# Mutations in an antibody Fv designed against a Bacillales glutaredoxin domain-containing protein

Target sequence: MEIIVYSTKHCIYCKKQKQFLLGKGMAFEERDIHENEEFFQEFKELGGYGTPFTIIKENGNIVSKILGFNQKKLEDELTK

Starting Fv, heavy and light chains: VH: EVTLKESGPALVKPTQTLTLTCTFSGFSLSTSRVIAGWIRQPPGKALEWLANIYMIDVKIYNPSLKNRLTISKDTSKNQVVLTMTNMDPVDTATYYCARIDNNSFDVWGQGTMVTVSS VL: DIQMTQSPSSLSASVGDRVTITCLASEDIEEQLAWYQQKPGKAPKLLIYAADELESGVPSRFSGSGSGTDYTLTISSLQPEDFATYYCQQVKDRSWTFGGGTKVEIK

Predicted complex (target, then binder):
């Protein structure tokens, strides 16, 4: 399982999601869309329009796209 | 300093289409990345949310007004534009634009009063 | 649509009073709620976002709390500049509903 979070520096829901994932012991990669243009282009191409925007991959394939801090959806994906 | 300013007609006749513009100043981000919305307030009444526009031209509208509203960006002019069709005297209100950050309206324009009258 | 019921619609208070304003959502909004202050003839001003996060520059006498469907704005010691109308807004779904407002007046 690979978790990628598209975020911005002053995003409160991004901060809350990071604390949630850390509390579950889950590794994740943050991609700041304002400081890195390539990450912004990836975000757009994946259909992101707000942050946090979370991509979950299994074996290199995207299995979930989660817009916003949605604790229930994250828990559902993490327990599969 | 980030500021927003609404502009448009102060008076429209019933059935006419209202076009309002919101001009951004002092933003470090391009207009394509700005998230913004429109809110109105009839005199002496509560705030009513109208529409939001997001980074990739994703838009959401007040369901009761969705058939009358269009929100768009004009990146060449650093503007967000609201169009409302078939105006009626009950649509008389102050119209605000505001920036969205952390799913809240954190910077507001001063508002523009629109009167709909024969 | 998620409906927001704000109460009371108005209240009278004295400088120094503790004031509480409530908003009830018709369904769980997962703390995705903002509070605004509006003075006559002025645009609204953001006070609280994400139910309990204080906006920069807002005095610490303002606080937000609540979860699920029940949310509260508290002013711990009312000041003369706090006489205004207050609005809550849910931002959980795609319809961003305001409450009806609470007017706080001088007693």
């Amino acid at each position: 399982m690979e978790i990628i979070v598209y975020s911005t520096k002053h995003c409160i829901y991004c901060k809350k999601q990071k604390q949630f994932l850390l509390g579950k012991g889950m590794a994740f990669e943050e991609r700041d869309i304002h400081e890195n243009e390539e990450f912004f282009q990836e975000f757009k191409e994946l259909g992101g329009y707000g942050t946090p925007f979370t991509i979950i991959k299994e074996n290199g394939n995207i299995v979930s796209k989660i817009l916003g801090f949605n604790q229930k959806k994250l828990e559902d994906e993490l327990t599969k | 300093e980030v500021t927003l300013k609404e502009s448009g007609p102060a008076l429209v006749k019933p059935t006419q289409t209202l076009t309002l513009t919101c001009t951004f100043s002092g933003f470090s981000l391009s207009t394509s990345r700005v998230i913004a919305g429109w809110i109105r307030q009839p005199p002496g009444k509560a705030l009513e949310w109208l529409a939001n526009i997001y980074m990739i031209d994703v838009k959401i509208y007040n369901p009761s007004l969705k058939n009358r509203l269009t929100i768009s960006k004009d990146t060449s002019k650093n503007q967000v534009v609201l169009t409302m069709t078939n105006m009626d005297p009950v649509d008389t209100a102050t119209y605000y634009c505001a920036r969205i950050d952390n799913n809240s309206f954190d910077v507001w324009g001063q508002g523009t009063m629109v009167t709909v009258s024969s | 649509d998620i409906q927001m019921t704000q109460s009371p619609s108005s209240l009278s208070a004295s400088v120094g009073d503790r004031v509480t304003i409530t908003c009830l959502a018709s369904e769980d909004i997962e703390e995705q709620l903002a509070w605004y202050q509006q003075k006559p003839g002025k645009a609204p001003k953001l006070l609280i976002y994400a139910a309990d996060e204080l906006e920069s520059g807002v005095p610490s006498r303002f606080s937000g709390s609540g979860s699920g469907t029940d949310y509260t704005l508290t002013i711990s010691s009312l000041q003369p500049e706090d006489f205004a109308t207050y609005y809550c807004q849910q931002v959980k779904d795609r319809s961003w509903t305001f409450g009806g407002g609470t007017k706080v007046e001088i007693k």

The starting design covers two patches of the target. Heavy CDR3 and the light chain surround target H10, C11, I12, Y13 and K16, while heavy CDR1 and CDR2 meet a surface that includes target I33, E37, F40, K44 and Y49. Residues are numbered sequentially along each chain, not by an antibody scheme. All structures and binding effects described here are computed rather than measured.

## Heavy R33L

Heavy R33 in CDR1 forms a salt bridge with target E37, hydrogen-bonds to the I33 backbone and lies against F40. With leucine in its place, predicted affinity falls. The variant cannot be placed reliably on the target, but a short, branched side chain may cover this surface poorly. The starting design remains the current lead.

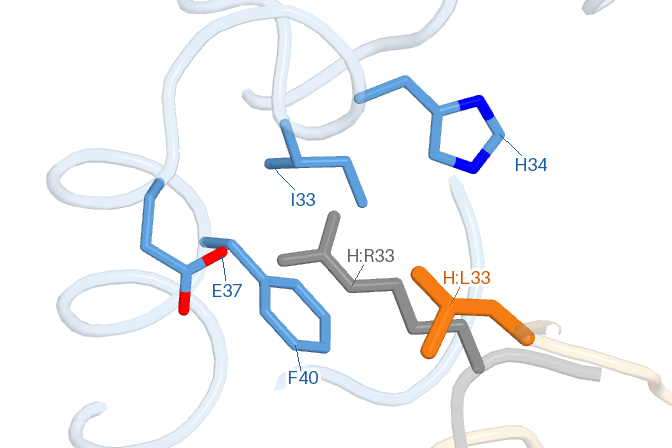
Heavy R33L beside target I33, H34, E37 and F40, with the old side chain gray, the new one orange and target residues blue. Dashes in these pictures mark polar contacts in a single prediction; the text counts only contacts that most of the models share.

## Heavy L29R + heavy N102R

Heavy L29 in CDR1 grazes target H34, while heavy N102 in CDR3 touches target C11 and I12 and hydrogen-bonds to the H10 and I12 backbone. With arginine at both positions, the variant is far less likely to bind, by the model. No dependable complex emerges. Arginine may be too long for the asparagine's backbone bonds, although either mutation could be responsible.

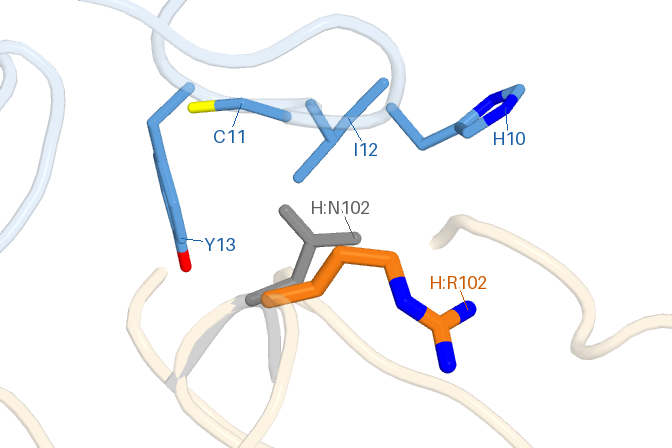
Heavy N102R, overlaid on the earlier design's pose, with target H10, C11, I12 and Y13.

## Heavy N103D

Heavy N103 in CDR3 rests against target Y13, and aspartate preserves its shape while adding a negative charge. Predicted affinity rises sharply, and this variant becomes the current lead. Heavy D103 still meets target Y13, and heavy N102 loses its contact with target C11. These contacts do not explain the gain, which may be electrostatic.

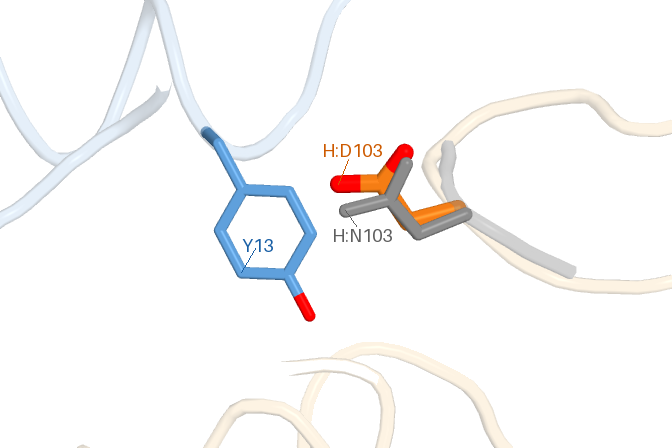
Heavy N103D next to target Y13.

## Light E53M

Light E53 in CDR2 touches target I12 and forms a salt bridge with K16. Replacing it with methionine is predicted to be harmful. The uncharged side chain retains the contact with target I12 but not the salt bridge, suggesting that nonpolar packing cannot substitute for the charge pair.

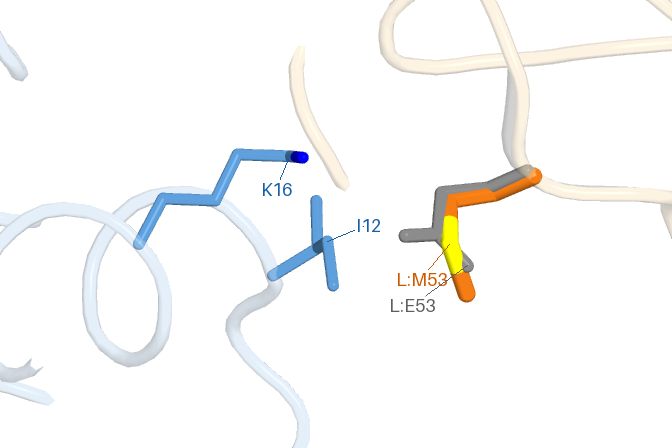
Light E53M with target I12 and K16.

## Heavy R33K + heavy Y54F

Lysine keeps the charge of heavy R33, which engages target I33, E37 and F40. Phenylalanine removes the hydroxyl from heavy Y54, a CDR2 residue lying against target Y49. Together they cause a large fall in predicted affinity.

The salt bridge and the packing at both positions survive, but the bond to the target I33 backbone disappears. Elsewhere, heavy N102 regains target C11, and light E30 loses the contacts with target Q71 and K72 that it makes in the current lead. The lost hydrogen bonds may matter, though neither mutation can be singled out.

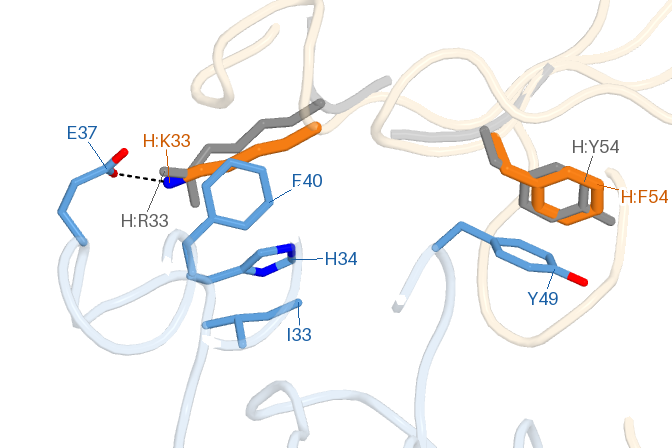
Heavy R33K + heavy Y54F with target I33, H34, E37, F40 and Y49.

## Light R94F + light S95P

In the current lead, light R94 only brushes target Y49, and its CDR3 neighbor S95 makes no lasting contact. With phenylalanine and proline there, the Fv is more likely to bind, by the model, and both mutations are carried forward.

Neither new residue adds direct contact. However, heavy M55 and I56 now reach target F40, while heavy L29 leaves target H34. Proline may stiffen the loop, or the pair may subtly reseat the Fv.

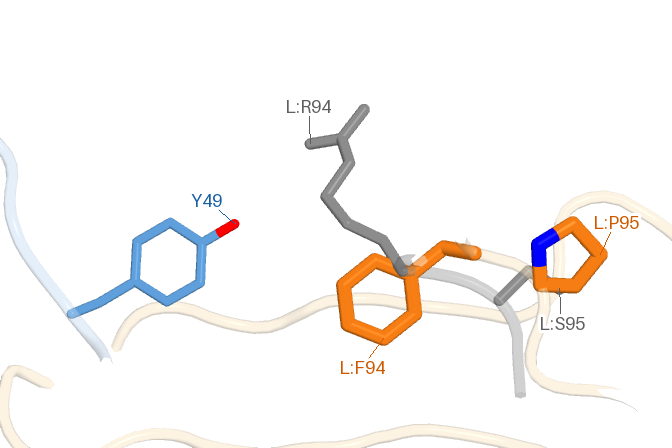
Light R94F + light S95P near target Y49.

## Heavy R33F + light E30Q

An aromatic ring replaces heavy R33 against target I33, E37 and F40. An amide replaces the acid of light E30, a CDR1 residue that touches target Q71 and hydrogen-bonds to the Q71 and K72 backbone. The combination is predicted to be harmful.

Heavy F33 lies against target H34 and F40, without the arginine's polar bonds. Light Q30 shifts its backbone bonding to target F69 and Q71, and light E31 loses its bond to target Q71. This variant alone cannot assign the cost to either chain.

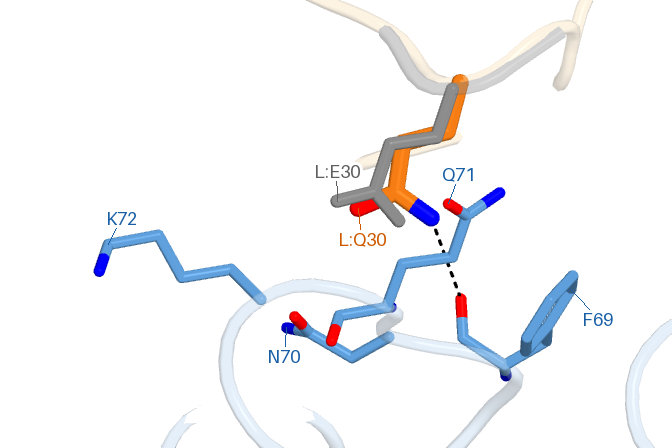
Light E30Q with target F69, N70, Q71 and K72.

## Heavy R33F

Here phenylalanine replaces heavy R33, the partner of target I33, E37 and F40, with light E30 intact. The mutation is predicted to be harmless but offers no clear gain, so the current lead keeps arginine.

The ring again meets target H34 and F40, apparently compensating for the lost polar bonds. Arginine and phenylalanine both offer a flat face, which leucine and lysine lack. The comparison also points to light E30Q as the likely liability in the preceding pair.

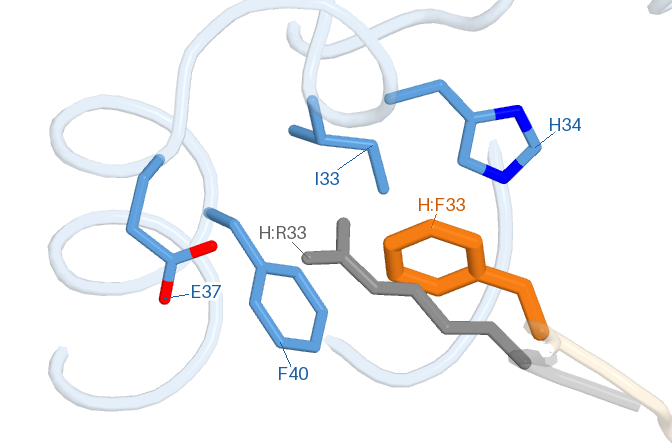
Heavy R33F among target I33, H34, E37 and F40.

## Light E30I

Light E30, bonded to the backbone of target Q71 and K72, becomes a nonpolar isoleucine. Predicted affinity drops steeply. The new side chain merely skims target F69, and other contacts vanish: light E31 with target Q71, light E53 with target K16, and heavy I56 with target F40. A carboxylate accepts hydrogen bonds well from backbone amides, so glutamate probably provides an anchor that glutamine imitates imperfectly and isoleucine cannot supply.

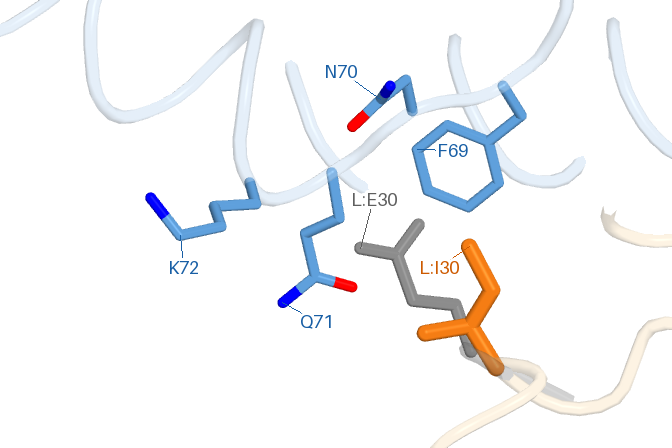
Light E30I beside target F69, N70, Q71 and K72.

## Light E31H

The adjacent CDR1 residue, light E31, hydrogen-bonds to target Q71. By the model, histidine here makes binding much less likely. It only grazes target Y13, and light E30 loses its bond to the target K72 backbone. The ring, or the loss of negative charge, may unsettle that neighboring anchor.

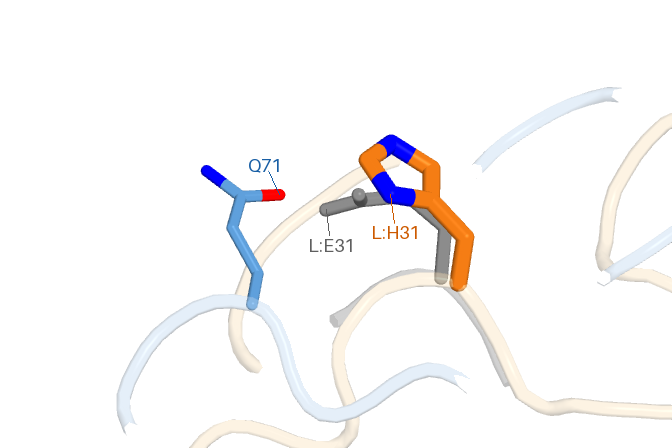
Light E31H with target Q71.

## Heavy S30A + light K92F

Heavy S30 in CDR1 has no persistent target contact, and light K92 in CDR3 scarcely reaches target N70. Changing them to alanine and phenylalanine is predicted to be helpful, and the pair joins the current lead.

Heavy A30 stays clear of the target, whereas light F92 settles against target N70. That packing is a plausible source of the gain, though neither mutation is tested alone. Light E31 loses its bond to target Q71, which suggests that this particular bond is dispensable.

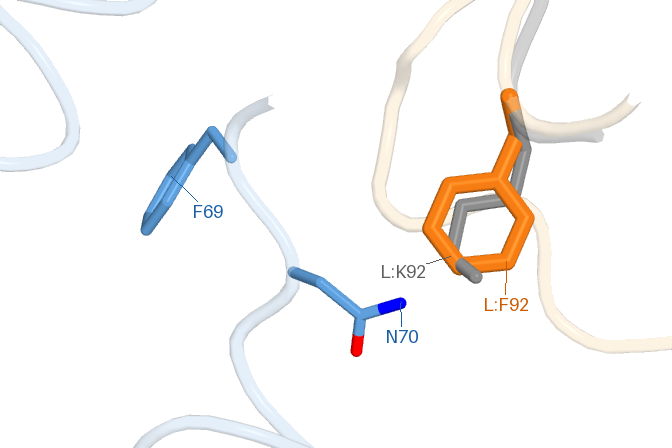
Light K92F beside target F69 and N70.

## Heavy N102W + light A50L

Heavy N102 bonds to the backbone of target H10 and I12, while light A50 in CDR2 sits against target I12 and Y13. Enlarging them to tryptophan and leucine lowers predicted affinity greatly. The modelled complex is too uncertain to assign contacts. Crowding around target I12 and loss of the asparagine's bonds are both reasonable explanations.

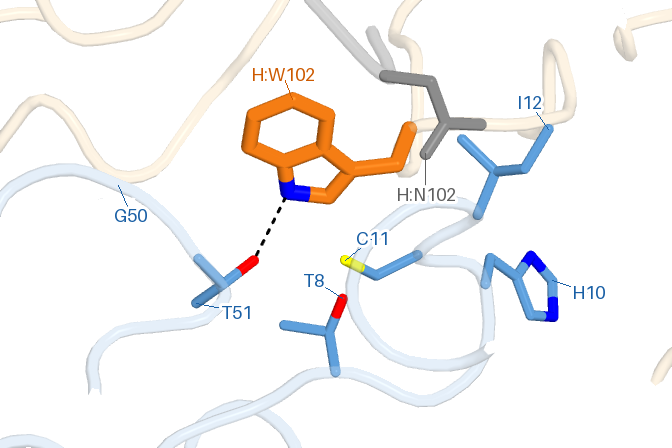
Heavy N102W with target T8, H10, C11, I12, G50 and T51.

## Light E53K

Lysine reverses the charge of light E53, which contacts target I12 and pairs with K16. The mutation is predicted to be very harmful. The salt bridge is gone, and only a glancing contact with target I12 remains. Repulsion from target K16 would explain why a positive side chain appears to cost more than neutral methionine.

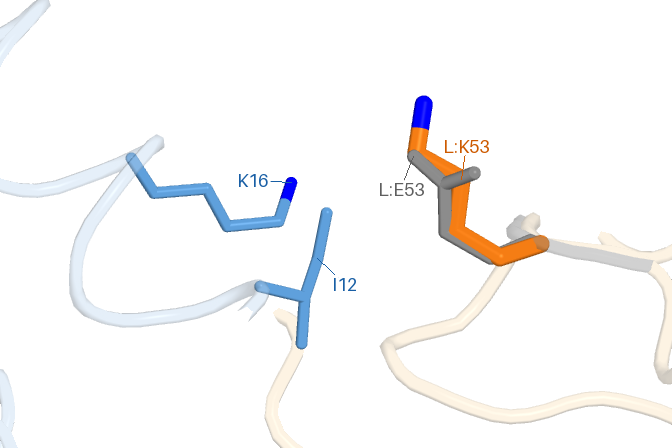
Light E53K near target I12 and K16.

## Light Q32L + light A50I

Light Q32 in CDR1 lies against target Y13 and hydrogen-bonds to the F69 backbone, while light A50 meets target I12 and Y13. With leucine and isoleucine substituted, the model finds binding far less likely and gives no reliable orientation. Leucine cannot make the glutamine's bond, and isoleucine may overfill the alanine's space. Both variants that enlarge light A50 fare badly, but each carries another mutation.

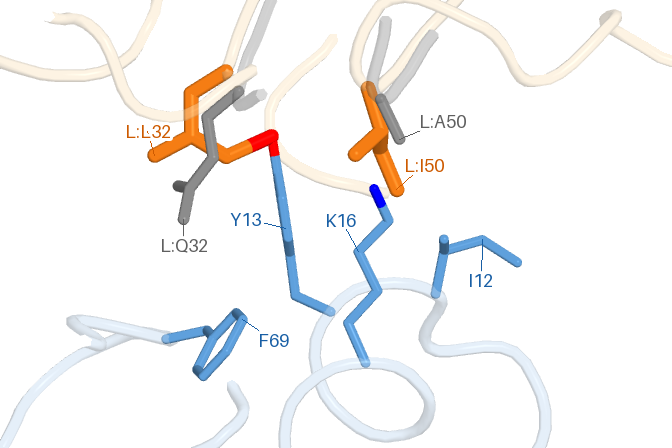
Light Q32L + light A50I with target I12, Y13, K16 and F69.

## Heavy Y54L + light Y49R

Heavy Y54 rests on target Y49, and the framework residue light Y49 rests on target I12. When these tyrosines become leucine and arginine, predicted affinity falls.

Both replacements keep their partners, but the contacts of heavy CDR2 change. Heavy M55 trades target F40 for I33 and Y49, and heavy I56 loses target F40 and Y49. One or both of the binder's rings may help seat the Fv.

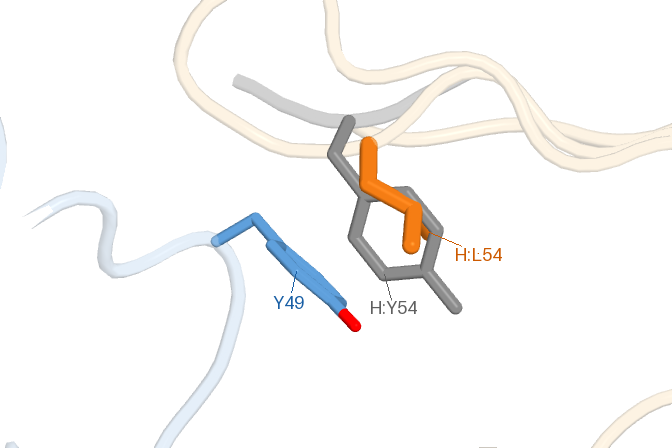
Heavy Y54L against target Y49.

## Heavy S30A + N103D with light K92F + R94F + S95P

The best design overall combines these mutations and, by the model, is far more likely to bind than the starting Fv.

Final sequence: VH: EVTLKESGPALVKPTQTLTLTCTFSGFSLATSRVIAGWIRQPPGKALEWLANIYMIDVKIYNPSLKNRLTISKDTSKNQVVLTMTNMDPVDTATYYCARIDNDSFDVWGQGTMVTVSS VL: DIQMTQSPSSLSASVGDRVTITCLASEDIEEQLAWYQQKPGKAPKLLIYAADELESGVPSRFSGSGSGTDYTLTISSLQPEDFATYYCQQVFDFPWTFGGGTKVEIK

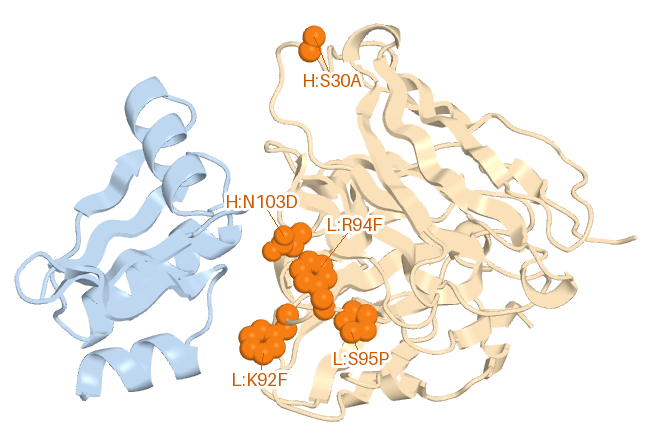
The final complex, with the target pale blue, the binder pale orange and side chains that differ from the start as orange spheres.

## What the predictions favor

The predictions favor acidic side chains at several binder positions: heavy D103 beside target Y13, light E53 opposite target K16, and light E30 at the target Q71 and K72 backbone, with light E31 alongside. Heavy N102 and light Q32 supply amides that bond to the target backbone, while light Y49 and the small light A50 fit against target I12. Support for these latter residues comes only from paired mutations.

On the other patch, heavy position 33 appears to need a broad, flat group against target F40, either arginine or phenylalanine. Heavy Y54, M55, I56, V58 and I60 provide largely nonpolar cover for target F40 and Y49. Light F92 against target N70 is favored together with heavy A30, as is light F94 together with P95.

The predictions argue against neutralizing or reversing the acids at light positions 30, 31 and 53, placing leucine at heavy position 33, adding bulk around target I12, and replacing heavy Y54 and light Y49 together.